Scientist: The target is a HEPN domain protein: MMAVKPDLEEFEESYRSARMYHHRAQQFLSGGQHFSVVFNVASVALENYLIALCYLHGVDPGNHNYTCLMDAVETVIEVPLELNQEIRSLDFIFGICSLENYYHGTPELSDSTRVLSMCDQIQKLIDPTKRG

The starting nanobody, numbered sequentially, is: DVQLVESGGGSVQAGGSLRLSCAASGRTSNIYVMAWFRQAPGKEREFVVAIPLPTGSTSYADSVKGRFTISVDNAKDTVYLQMNSLKPEDTAVYYCAARVYNRRTKSSSSYWGLGTQVTVSS

The predicted pose of the binder on its target:
Amino acid sequence: MMAVKPDLEEFEESYRSARMYHHRAQQFLSGGQHFSVVFNVASVALENYLIALCYLHGVDPGNHNYTCLMDAVETVIEVPLELNQEIRSLDFIFGICSLENYYHGTPELSDSTRVLSMCDQIQKLIDPTKRG
Amino acid sequence: DVQLVESGGGSVQAGGSLRLSCAASGRTSNIYVMAWFRQAPGKEREFVVAIPLPTGSTSYADSVKGRFTISVDNAKDTVYLQMNSLKPEDTAVYYCAARVYNRRTKSSSSYWGLGTQVTVSS
Repeated sequence: MMAVKPDLEEFEESYRSARMYHHRAQQFLSGGQHFSVVFNVASVALENYLIALCYLHGVDPGNHNYTCLMDAVETVIEVPLELNQEIRSLDFIFGICSLENYYHGTPELSDSTRVLSMCDQIQKLIDPTKRG
Repeated sequence: DVQLVESGGGSVQAGGSLRLSCAASGRTSNIYVMAWFRQAPGKEREFVVAIPLPTGSTSYADSVKGRFTISVDNAKDTVYLQMNSLKPEDTAVYYCAARVYNRRTKSSSSYWGLGTQVTVSS
């Protein structure tokens, strides 16, 4: 079934998880945690934000890699093009396609802050006070 | 309908340098990542470097950090790979790759060049 109605229960669960991991990644960054840890936690936050965005618009998120999540989101809303492209690039650049060992290099500070910025931007798309 | 043509490969002694080029043609405006991969005989293709075109925030494989540098000339739709301090383990066919996202069709595609051989002698 294609998008019909929001799945508010799944939305609330995913959105709560996204905000929790987002906050934790920010805490780890400010507390001097290794950037790969910050990157990984921020990536989980981003994944949950995209899942939440799917459920908010009544779309099944399907597979949880960033390319698939962005494909699902783009069936119902247009994400700003630069943000869309940056999120999709995470799969290609870091090789986080499935399992244990397809990352292509150790994340650095700039990689972690890029993902946190993506989280901020997706959160603005979800924030009801900014939907107009 | 993007075509990628690599050039600049060759043979060099360990410690030497090479500069690879990748010229993109066709519908290049939809490209959002340019990258280099490499494949040594008997091994799987491995990531070398990528540059997302909106931000230019490059990411390198750990094995080449500090030795390889990617750059982009948007006016020429060309990507360069400067390879310094080359080692025998860098011997491989180097492939240019591009990721394209077509918002109208909601689809992503990858395009690959035919590759250019790099051989590093000890």

Colleague: All structures and outcomes here are computed predictions, not laboratory measurements.

Scientist: What does Tyr101Asp do in the binder's CDR3?

Colleague: It brings a large predicted loss. Tyrosine rests against the target's Asn84 and Arg88, whereas the variant has no reliable docking position. A short, charged aspartate probably cannot replace the ring's broad surface, even with an arginine nearby.

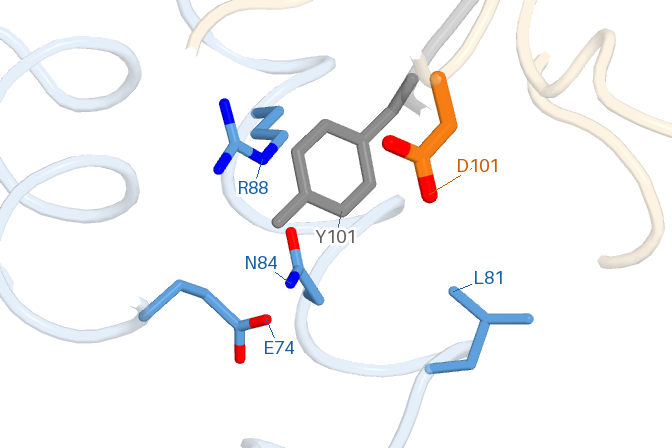
Tyr101Asp laid onto the earlier design's pose near target Glu74, Asn84 and Arg88, with the old side chain gray, the new one orange and target residues blue. In every panel, a dashed line is a polar contact in that particular model; some don't hold up in repeat predictions, and the text doesn't count them.

Scientist: And Ser57Pro, in CDR2?

Colleague: That is a predicted loss, with an uncertain binding mode. Serine only grazes the target's Arg114, so its contacts explain little. Proline may restrict the backbone unfavorably.

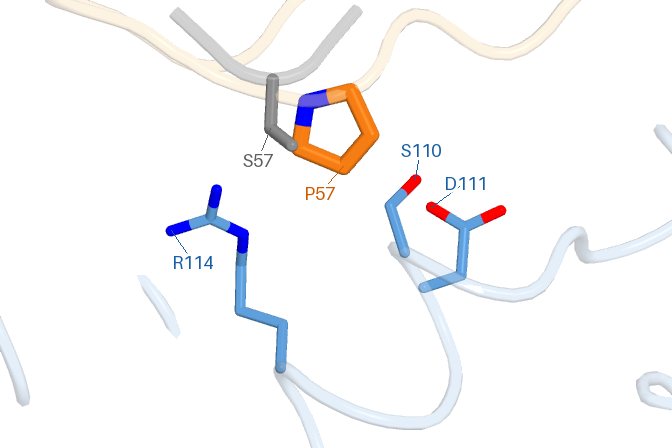
Ser57Pro with target Ser110, Asp111 and Arg114.

Scientist: How about Pro52Ala, in the same loop?

Colleague: A gain is predicted, and this becomes the parent sequence. Alanine touches the target's Ile93, as proline does. Some packing disappears elsewhere, but binder Ser29 and Thr55 gain backbone hydrogen bonds to target Gln85 and Arg114, respectively. Removing the rigid ring may let the binder settle more closely.

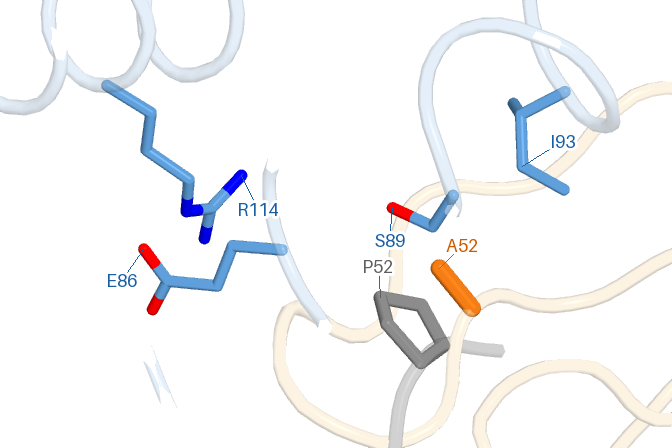
Pro52Ala with target Ser89, Ile93 and Arg114.

Scientist: What happens with Tyr101Trp?

Colleague: It gives a predicted gain and is carried forward. In the parent sequence, tyrosine lies against target Glu74, Asn84 and Arg88 and hydrogen-bonds to Glu74. Tryptophan gives up that bond but keeps the packing, and binder Tyr32 now reaches target Phe92. The broader ring plausibly covers these polar side chains better.

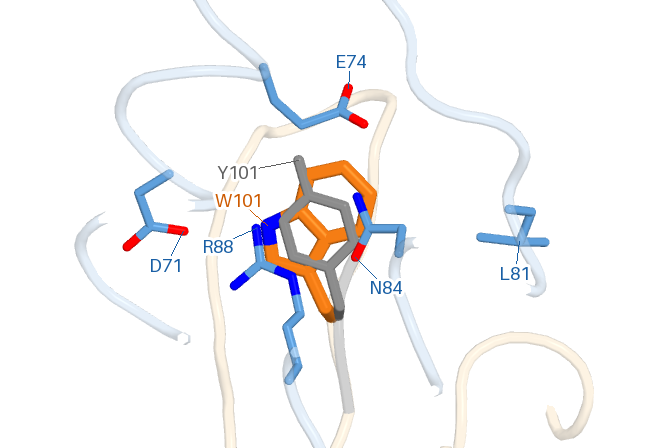
Tyr101Trp with target Glu74, Asn84 and Arg88.

Scientist: What about Ser57Tyr?

Colleague: The prediction is a loss. Serine now touches target Phe94 and hydrogen-bonds to Asp111. Tyrosine keeps both and adds target Ile93, Ser110 and Arg114, but binder Ser29, Tyr32 and Ala52 lose contacts. Its bulk seems to disturb the fit elsewhere.

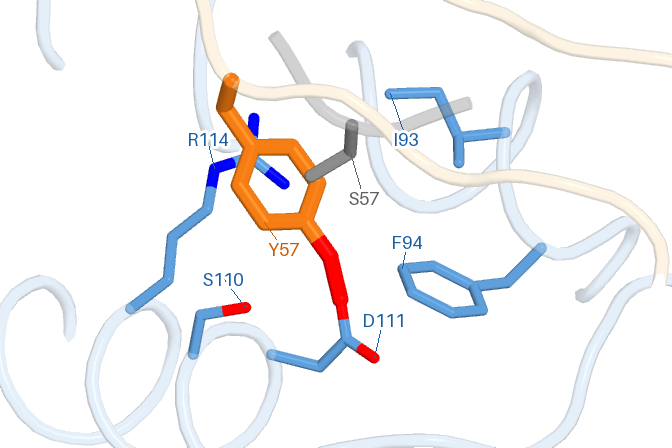
Ser57Tyr with target Ile93, Phe94, Asp111 and Arg114.

Scientist: How does Tyr32His fare in CDR1?

Colleague: The predicted loss is large. Tyrosine spans target Gln85, Arg88, Ser89 and Phe92, and with histidine the complex cannot be placed with confidence. The smaller, more polar ring probably covers too little of this helix.

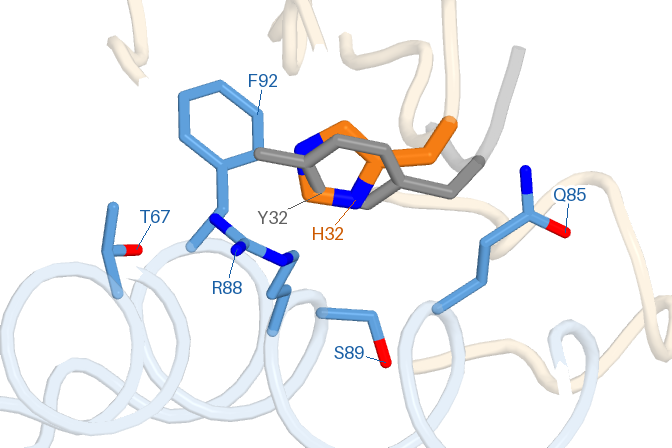
Tyr32His with target Gln85, Arg88, Ser89 and Phe92.

Scientist: And Ala52Trp?

Colleague: A large loss is predicted. Alanine sits against target Ile93, while tryptophan leaves no dependable binding mode. There is probably too little room for its rings.

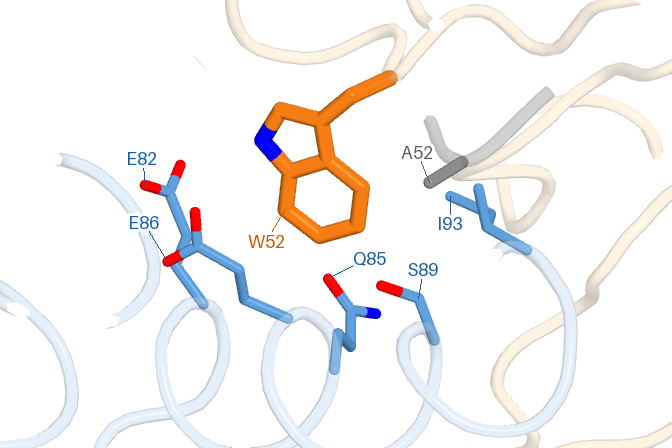
Ala52Trp with target Glu86, Ser89 and Ile93.

Scientist: What if Tyr32Val is combined with Ser59Pro in CDR2?

Colleague: Together they give a large predicted loss, and the docking becomes uncertain. Valine lacks the ring that spans target Gln85 to Phe92. Serine touches target Ile93 and hydrogen-bonds to the Gly105 backbone, a bond proline cannot donate. Either mutation could be responsible.

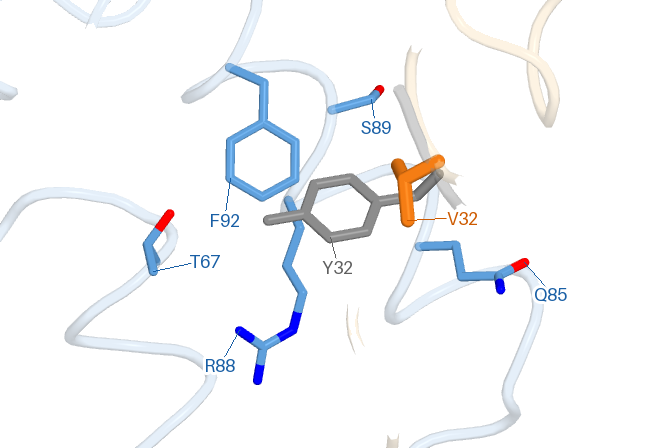
Tyr32Val with target Gln85, Arg88, Ser89 and Phe92.

Scientist: How about Arg99Gln with Ser110Lys, both in CDR3?

Colleague: This pair yields a predicted gain, and both join the parent sequence. Glutamine leans on target Phe92, as arginine does. Binder Ser110 has no lasting contact, whereas the longer, positive lysine forms a salt bridge with target Glu100. That bridge is a plausible cause, but neither mutation is assessed alone.

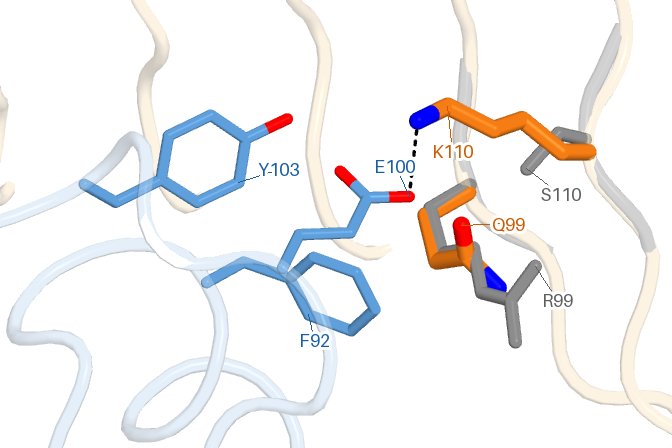
Arg99Gln and Ser110Lys with target Phe92, Glu100 and Tyr103.

Scientist: What do Ser57Phe and the CDR3 mutation Ser108Asp do together?

Colleague: They amount to a predicted loss. Phenylalanine spreads over target Ile93, Phe94, Asp111 and Arg114 but cannot keep serine's hydrogen bond to Asp111. Where Ser108 only brushes target Asp71 and Arg88, aspartate forms a salt bridge with Arg88 yet approaches the negative Asp71. Bulk, the missing bond or repulsion could each contribute.

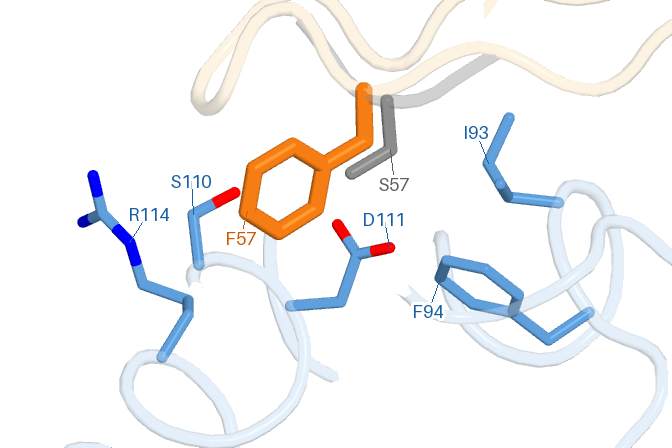
Ser57Phe with target Ile93, Phe94, Asp111 and Arg114.

Scientist: And Gln99Gly?

Colleague: That means a large predicted loss. Glycine hardly reaches target Phe92, the binder shifts, and its Tyr32 also loses that ring. A side chain at position 99 seems to support this patch, and glycine may also loosen the loop.

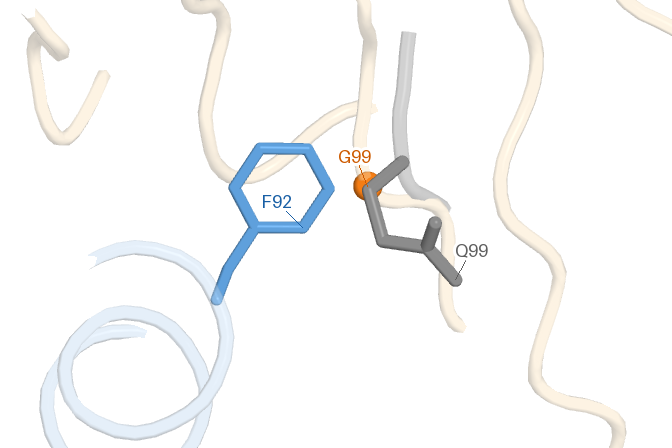
Gln99Gly with target Phe92.

Scientist: What comes of Thr55Val in CDR2 with Ser108Val?

Colleague: The variant shows a large predicted loss. Val55 still touches target Glu86 and Arg114, but the backbone hydrogen bond to Arg114 is gone, and neighboring Pro54 loses its packing. Val108, like serine, only skims target Arg88. Threonine may suit its charged surroundings better, though the mutations' effects cannot be separated.

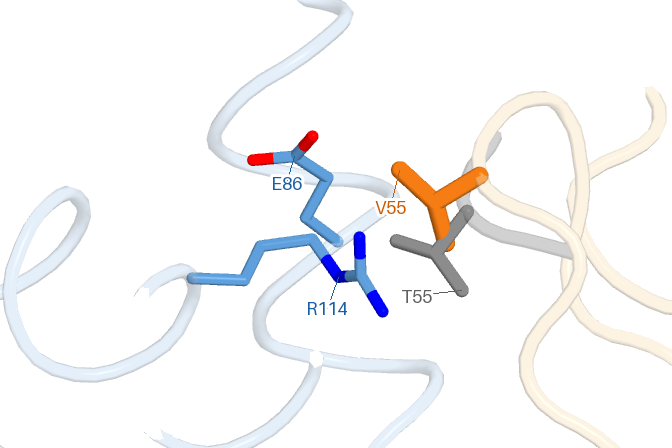
Thr55Val with target Glu86 and Arg114.

Scientist: What about Arg103Phe, in CDR3?

Colleague: A loss is expected. Arginine forms a salt bridge with target Glu74, touches Glu78 and hydrogen-bonds to the Val79 backbone. Phenylalanine offers only packing, against Glu78 and Leu81. Binder Lys106 picks up a bridge to Glu74, apparently without making up the difference.

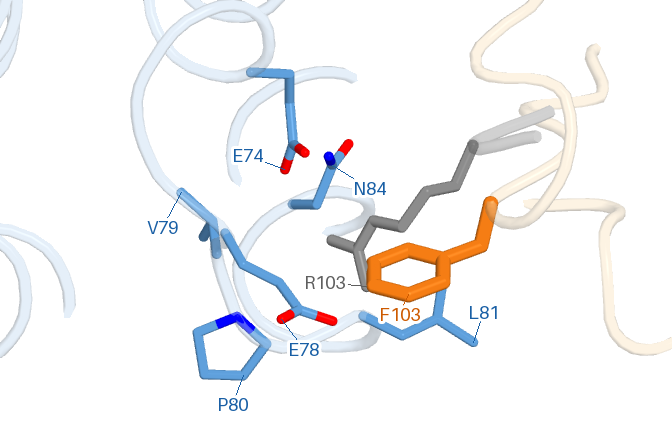
Arg103Phe with target Glu74, Glu78, Val79 and Leu81.

Scientist: How does Ala52Arg turn out?

Colleague: It produces a large predicted loss. Arginine keeps the contact with target Ile93 and forms a salt bridge with Asp111, but comes close to the positive Arg114. The binder moves, and its Ser29, Tyr32 and Val33 lose contacts. As with tryptophan, size is a likely problem, perhaps compounded by repulsion.

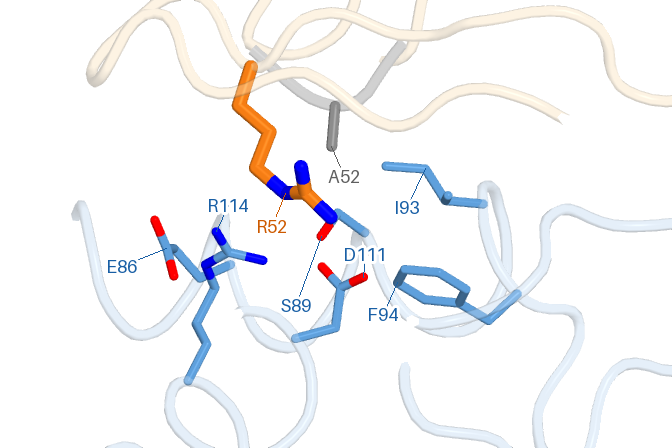
Ala52Arg with target Ile93, Asp111 and Arg114.

Scientist: And Tyr32Ala alongside Arg103Lys?

Colleague: The predicted loss is large, with no trustworthy placement. Alanine removes the ring lying on target Gln85, Arg88, Ser89 and Phe92. Lysine stays positive but may not hold both target Glu74 and the Val79 backbone as arginine does. Their individual costs are unknown.

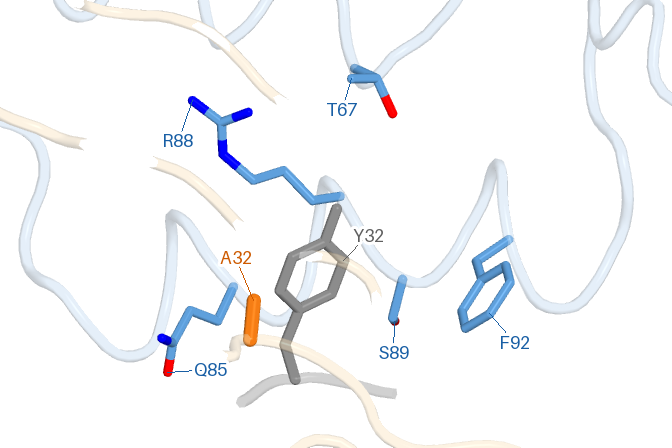
Tyr32Ala with target Gln85, Arg88, Ser89 and Phe92.

Scientist: What happens with Ser59Tyr and Arg103His?

Colleague: They bring a large predicted loss and leave the binding mode unresolved. Tyrosine may crowd serine's spot by target Ile93 and Gly105. Histidine is shorter than arginine and mostly neutral, so it is unlikely to keep the bridge to target Glu74. Either or both could matter.

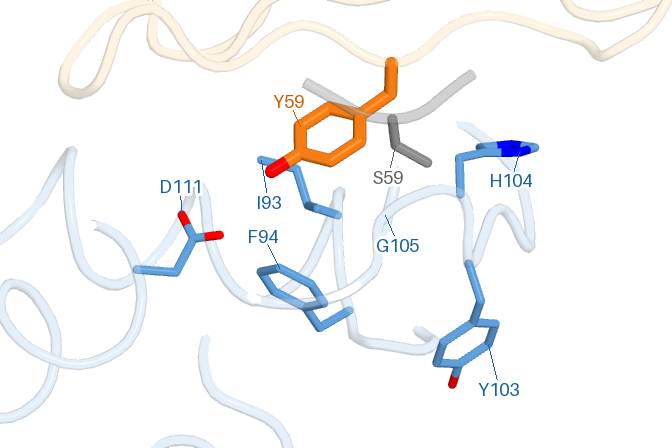
Ser59Tyr with target Ile93, His104 and Gly105.

Scientist: Which design is best overall?

Colleague: The one carrying Pro52Ala, Arg99Gln, Tyr101Trp and Ser110Lys, with a large predicted gain over the start and a confidently modelled interface: DVQLVESGGGSVQAGGSLRLSCAASGRTSNIYVMAWFRQAPGKEREFVVAIALPTGSTSYADSVKGRFTISVDNAKDTVYLQMNSLKPEDTAVYYCAAQVWNRRTKSSSKYWGLGTQVTVSS

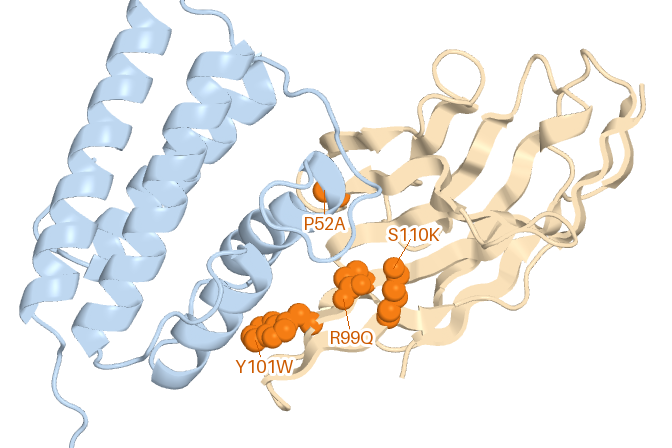
The final complex, with the target pale blue, the binder pale orange and side chains that differ from the start as orange spheres.

Scientist: So what does this target want from a binder?

Colleague: The predictions favor broad aromatic side chains against its helices: binder Tyr32 across target Gln85 to Phe92, and Trp101 over Glu74, Asn84 and Arg88. Binder Val33 and Gln99 help cover Phe92.

In CDR2 they favor small residues, with Ala52 against target Ile93 and Ser57 by Phe94 and Asp111. Thr55 and Ser59 also make hydrogen bonds that look worth keeping, though each is changed only alongside another mutation.

They also favor positive side chains facing the target's glutamates: Arg103 at Glu74 and, less certainly, Lys110 at Glu100.

They disfavor smaller side chains at binder positions 32 and 101, bulk or proline at 52 and 57, glycine at 99, and trading Arg103's polar bonds for packing. An added contact or salt bridge is not enough for a predicted gain when it brings like charges together or displaces the rest of the interface.